# Mutating a minibinder against 6-phosphofructokinase

The starting design was a 65-residue minibinder that laid its second strand alongside a strand of its target, 6-phosphofructokinase. Every structure and binding outcome described here was computed, and none was measured in an assay.

Target sequence: MTISVRRLSDVLATTASGRLYRIEVFSHADRRAGPPITIRYILRTTEGERVIALDERRYRLKSGEVLTALPPAAAPRHDA

Starting binder: GNPLYLRVPPPFFISGKDKLYEAFRNTFRTSDGKPPRLDVSYDEDDNIFTITLYDKVEPFEIEKL

Computed backbone of the complex, before any changes:
Amino acid sequence: MTISVRRLSDVLATTASGRLYRIEVFSHADRRAGPPITIRYILRTTEGERVIALDERRYRLKSGEVLTALPPAAAPRHDA
Amino acid sequence: GNPLYLRVPPPFFISGKDKLYEAFRNTFRTSDGKPPRLDVSYDEDDNIFTITLYDKVEPFEIEKL
Repeated sequence: MTISVRRLSDVLATTASGRLYRIEVFSHADRRAGPPITIRYILRTTEGERVIALDERRYRLKSGEVLTALPPAAAPRHDA
Repeated sequence: GNPLYLRVPPPFFISGKDKLYEAFRNTFRTSDGKPPRLDVSYDEDDNIFTITLYDKVEPFEIEKL
């Protein structure tokens, strides 16, 4: 059995009080030769706390507290 | 614009086992061009969505979710 783990992205997010969290997004796939193939999506803070994505900007901790994603840093458009 | 590949969980995971099921069926195709057989399950204790694909699928573009 072979598990392929990919870190897809990080999301920086804050609470209303200003506390900062980093949310890690992982994809875990069982890389067997054929079906069935299993893919899991997992979201956790760096401290290991589970989070639920409410929408593309908001996340909820188990406590019920809502985190709001920071906007990406402003940057010039990348041309090839 | 170009369609996005599905690289992160869709934002509706919280309420959306059925939405994730439909997104995958609309996104992936077997070599015969048909939607694949799949299941989606949700583990409430760990907040993990699991997608099990029973058919081999071809890579193709994903419509925006």

Binder F49, I51 and L53 formed backbone hydrogen bonds with target Y41, I39 and I37, respectively. Binder F24, on the helix, leaned against target Y41, while binder loops reached target L8, P36, R50 and L54. Each design below added binder mutations to the template, meaning the best design so far.

## The paired strand and its surroundings

The affinity of the F13A, F24I, D55E design was estimated to be lower than the template's. Binder F24 had rested on target Y41, whereas F13 and D55 had made little or no contact. Losing the ring at 24 may have mattered, but the design could not be placed reliably on the target.

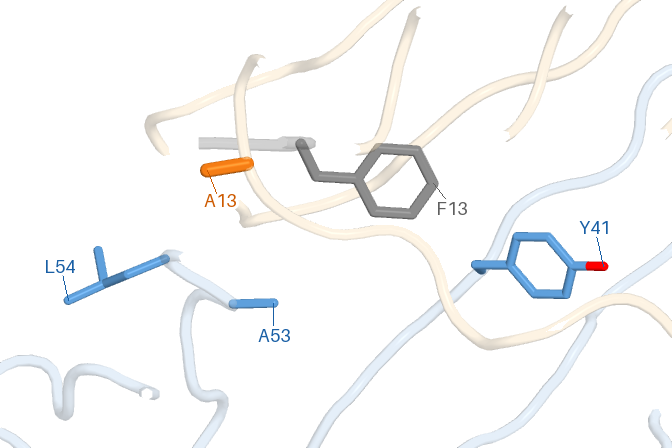
F13A near target Y41, A53 and L54, with the old side chain gray, the new one orange and target residues blue. Each close-up shows one of several predicted models, with close polar atoms joined by dashes; the text goes by what most predictions agree on, which may be fewer bonds.

Next came L6W, F24L and F49M, with which predicted binding worsened. All three positions had bordered target Y41, so its surroundings may have been disturbed, although no dependable pose emerged to show how.

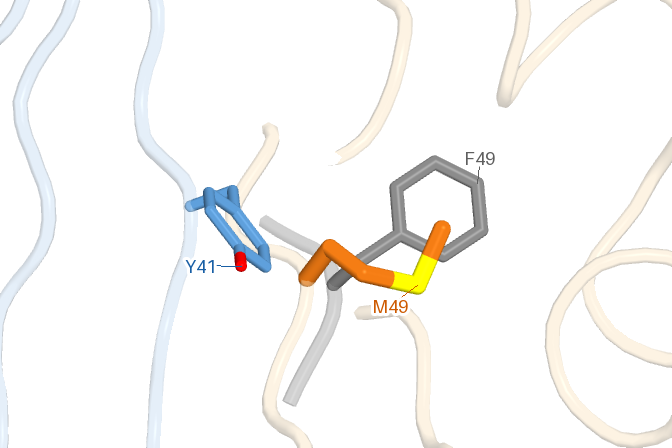
F49M, laid onto the earlier design's pose, beside target Y41.

In the P9I, D45E, F49Y design, the modelled interaction was weakened. Binder D45 and F49 had hydrogen-bonded through their backbones to target R50 and Y41. The new pose was again uncertain, leaving the cause unknown and the starting design as the template.

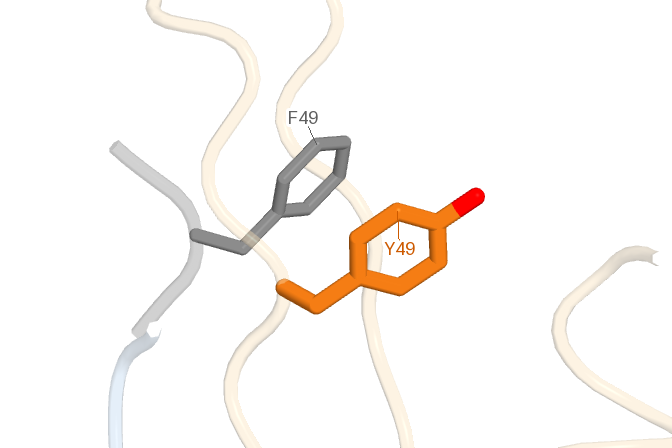
F49Y, with no target residue near enough to draw.

N2P, L4P and F49L, placed in the template, seemed favorable to predicted binding. Binder L49 kept the backbone bond to target Y41 and added side-chain packing, while binder N47 settled against target V51. Leucine may have fitted the tyrosine ring better, though the prolines, which made no lasting contact, could have helped by stiffening their loop. This design became the template.

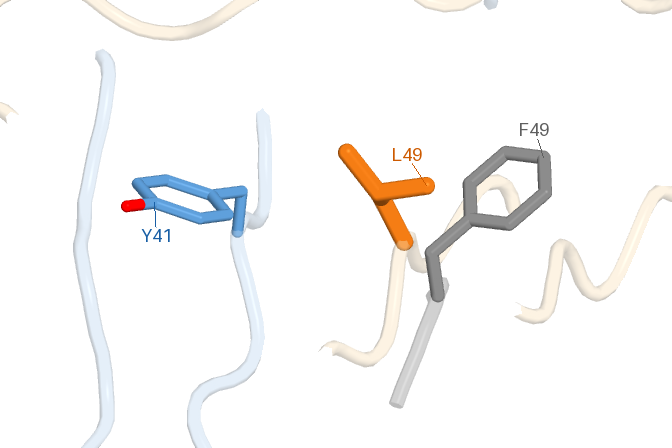
F49L beside target Y41.

R7P, E44K, L49I and E61D left computed binding about the same and were not kept. Binder I49 retained the backbone bond to target Y41 but lost the packing, and the other positions stayed peripheral. That packing was apparently dispensable with this similarly sized aliphatic residue.

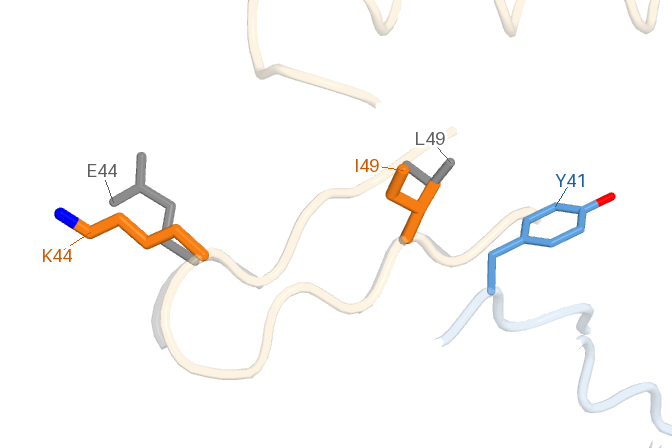
L49I and E44K, with target Y41.

The I14V, A23R, N47G design had a higher estimated affinity than the template and replaced it. Binder G47 gave up asparagine's hydrogen bond to target V51 and its packing, V14 grazed target D55, and R23 made no stable contact. Elsewhere, binder Y42 gained a hydrogen bond to the target A53 backbone, and binder Y5 met target R6. Removing the side chain at 47 may have let the surfaces settle together.

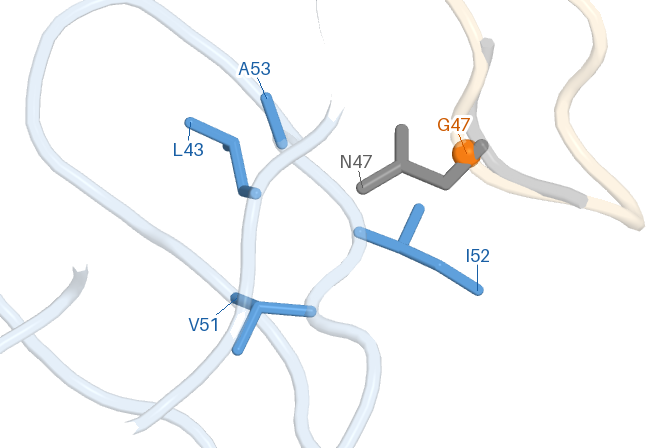
N47G among target L43, V51, I52 and A53.

With Y42T and L53M, predicted binding worsened. The shorter threonine lost both the hydrogen bond and the packing at target A53, a plausible cause, since binder M53 preserved the contacts with target I37. The pose also moved, and binder D46 lost its backbone bond to target R50.

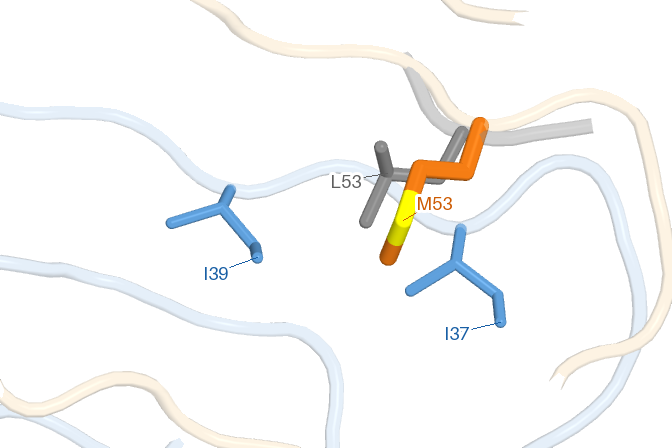
L53M beside target I37 and I39.

## The N-terminal loop and the flanking contacts

In the R7H, S15A design, the modelled interaction was preserved, and the template stayed. Neither position had engaged the target much, which may explain the tolerance, even though the pose shifted and binder Y5 left target R6.

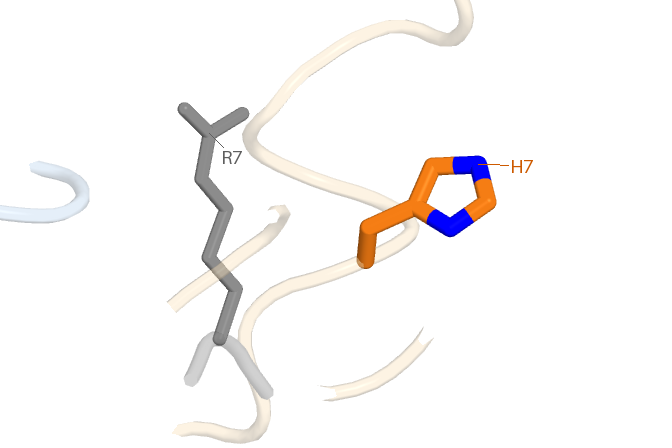
R7H, with the old binder laid onto the new pose and no target residue near enough to draw.

L6P and K56A appeared favorable to predicted binding and were carried forward. Binder position 6 traded packing on target I39 for a backbone hydrogen bond to target Y41, while A56 remained marginal. Binder Y5 moved from target R6 onto A29 and I39, and binder E58 reached target I37. Proline restricts the backbone and may have held the loop in a useful shape.

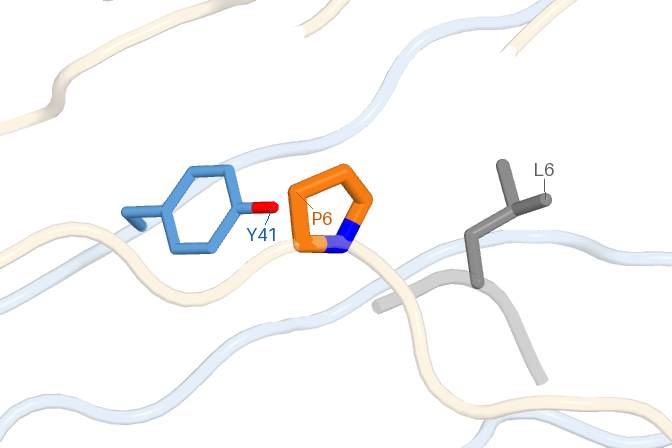
L6P beside target Y41, with the old binder laid onto the new pose.

F13M and E44W made predicted binding weaker. By now binder F13 nestled against target V25, Y41, I42 and L43, and methionine held none of these contacts. Binder W44 gained packing on target I52, but that apparently could not offset removing a ring from a hydrophobic patch.

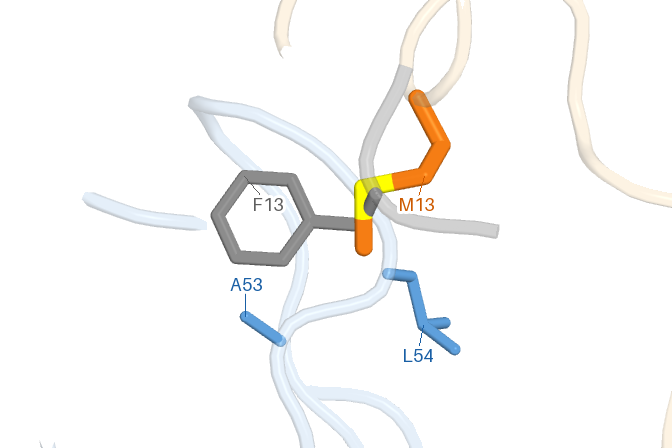
F13M near target A53 and L54, with the old binder laid onto the new pose.

The affinity of the Y42F, E44D, Y54F, E58Q design was estimated to be far below the template's. Lacking the hydroxyl, binder F42 lost the bond to target A53, and neutral Q58 lost a salt bridge to target R31. The pose shifted, and binder Y5 and P6 lost contacts too. Positions 44 and 54 touched only lightly throughout, making them less likely causes.

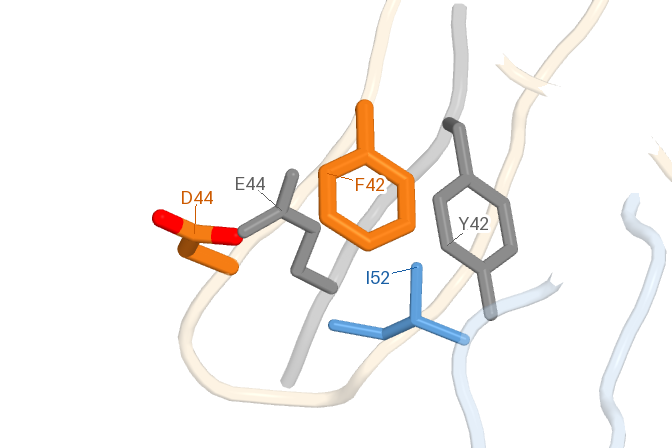
Y42F and E44D near target I52, with the old binder laid onto the new pose.

For V8I, S15N and L49Q, computed binding worsened sharply. Binder positions 8 and 49 both stopped packing against target Y41, and N15 lost serine's hydrogen bond to target E56. Polar glutamine probably suited this hydrophobic spot poorly, but the loop also loosened, with binder P10 leaving target L43 and Y59.

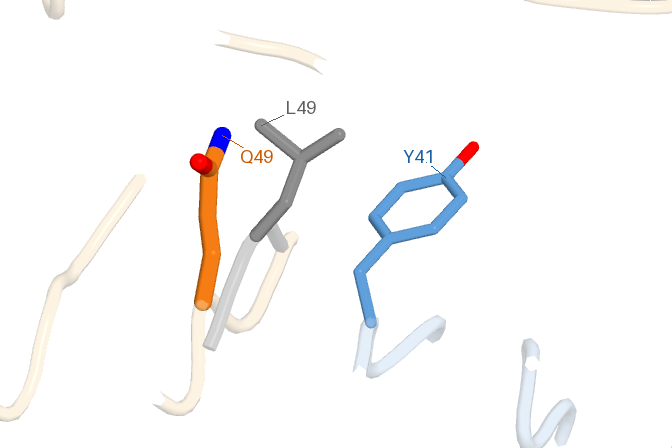
L49Q beside target Y41.

In the P4S, V8L, V14A, L49F design, the modelled interaction was greatly weakened. Binder F49 kept both kinds of contact with target Y41, but binder L8 only brushed that ring, and the smaller A14 lost target D55. Binder P10 again left target L43 and Y59, suggesting that larger residues at position 8 might displace the loop.

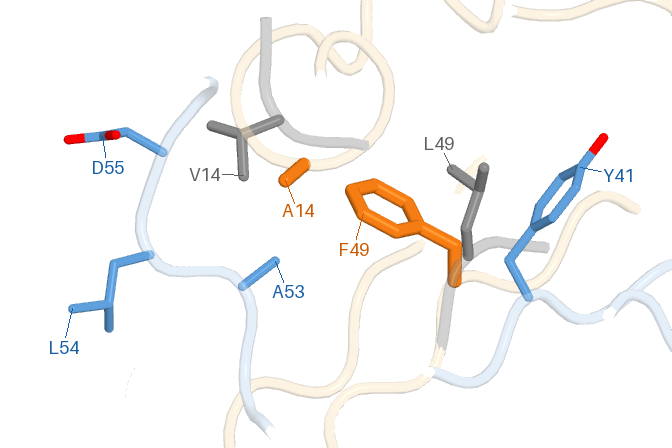
L49F and V14A, with target Y41, A53, L54 and D55.

## The interface rim and the strand contacts

P11S, D18K, E44K and E58R, placed in the template, were predicted to favor binding, and all were retained. Binder R58 exchanged the salt bridge with target R31 for hydrogen bonds to the backbone of target D30 and R32, a role suited to arginine's long reach and multiple donors. Binder S11 lay against target E56, and binder P10 gained a backbone bond to target Y59. Either region could have contributed, while the lysines made little or no contact.

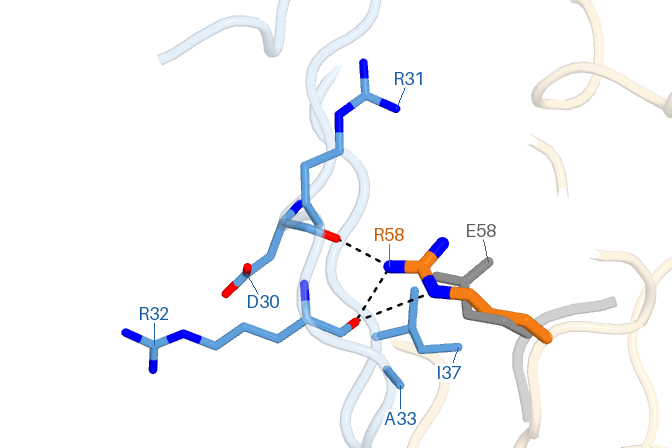
E58R with target D30, R31, R32, A33 and I37.

K44R, G47S and L49A made predicted binding much weaker. Binder A49 no longer packed against target Y41, and R44 remained peripheral. Binder Y42 also lost its hold on target A53, which had appeared together with G47, so even serine may have crowded that position.

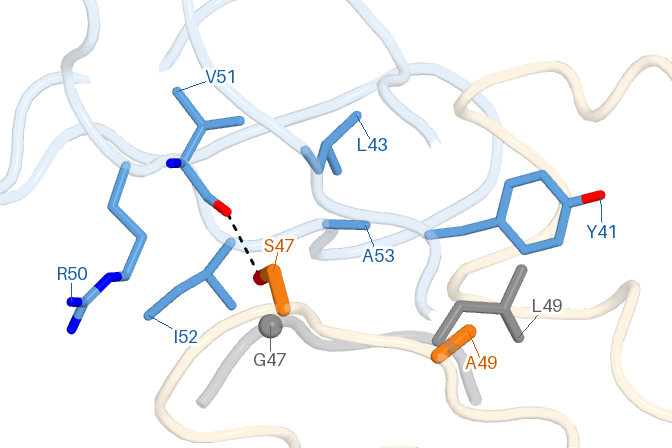
G47S and L49A, with target Y41, L43 and R50 through A53.

The estimated affinity of the P9E, P10V, F28Y design was far lower than the template's. Binder P10 had sat among target V11, V25, L43 and Y59, whereas valine made no lasting contact. Proline's ring probably supplied shape as well as hydrophobic surface. However, binder P9 was removed too, and Y28 loosened the contact with target I39.

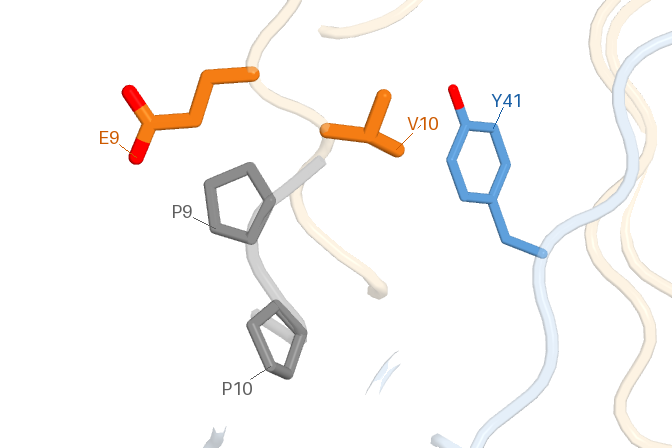
P10V and P9E with target Y41, the old binder laid onto the new pose.

With S15N, T52Y and L53I, computed binding worsened. Binder I53 kept its contacts with target I37, binder Y52 gained packing on target T38, and position 15 still skimmed target E56. These contacts did not explain the decline.

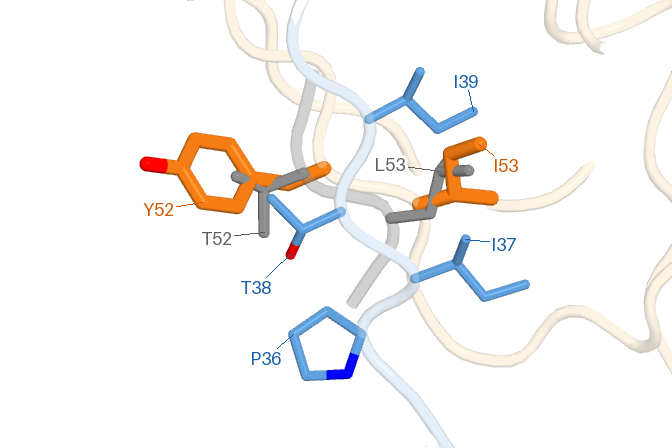
L53I and T52Y beside target P36 through I39.

In the Y42Q, L53V, R58Y design, the predicted interaction was severely weakened. Binder Q42 and V53 kept their hydrogen bonds but lost packing on target A53 and I37, and binder Y58 lost arginine's bonds to the target loop. The pose shifted and binder P6 and P10 shed contacts, so no single mutation could be blamed.

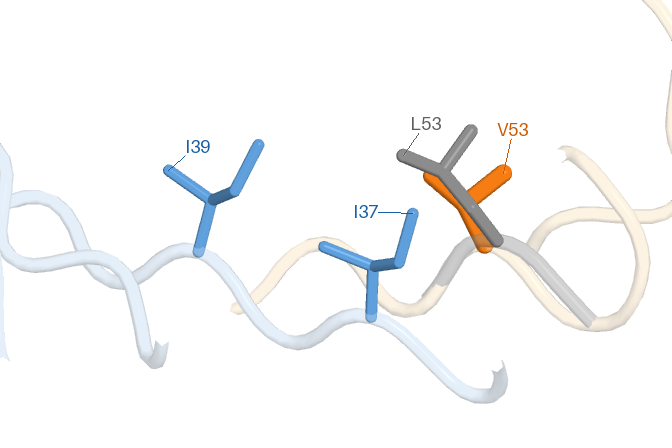
L53V beside target I37 and I39.

## The whole interface

The best design was the template formed by adding P11S, D18K, E44K and E58R. It also carried N2P, L4P, F49L, I14V, A23R, N47G, L6P and K56A. Its interface was modelled with confidence, and its predicted binding was far better than the starting design's.

Final binder: GPPPYPRVPPSFFVSGKKKLYERFRNTFRTSDGKPPRLDVSYDKDDGILTITLYDAVRPFEIEKL

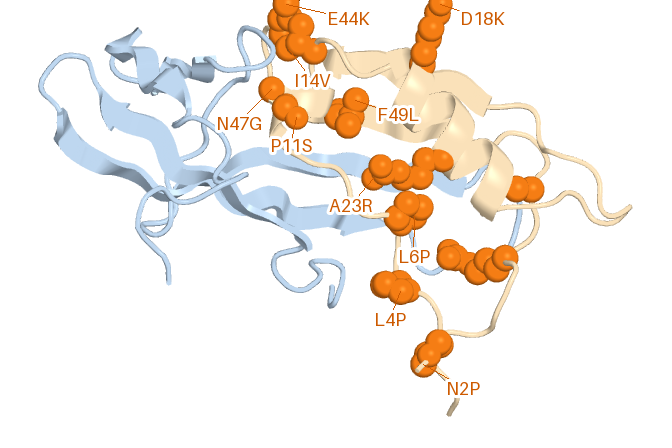
The final complex, with the target pale blue, the binder pale orange and side chains that differ from the start as orange spheres.

The predictions favored a binder strand paired through positions 49, 51 and 53 with target Y41, I39 and I37. They preferred leucine at 49, with isoleucine tolerated, leucine at 53 and glycine at 47. Around that strand, they favored hydrophobic cover from binder V8, P10, F13, F24 and F28, with proline at 6 in the loop. At the edges, they favored tyrosine at 42, which both packed on and hydrogen-bonded to target A53, and arginine at 58, reaching the backbone of target D30 and R32.

Because mutations came in groups, these preferences were inferences. On that basis, the predictions argued against tiny, polar or aromatic residues at binder position 49, larger residues at 8, and removing the rings at 10, 13, 24 or 42.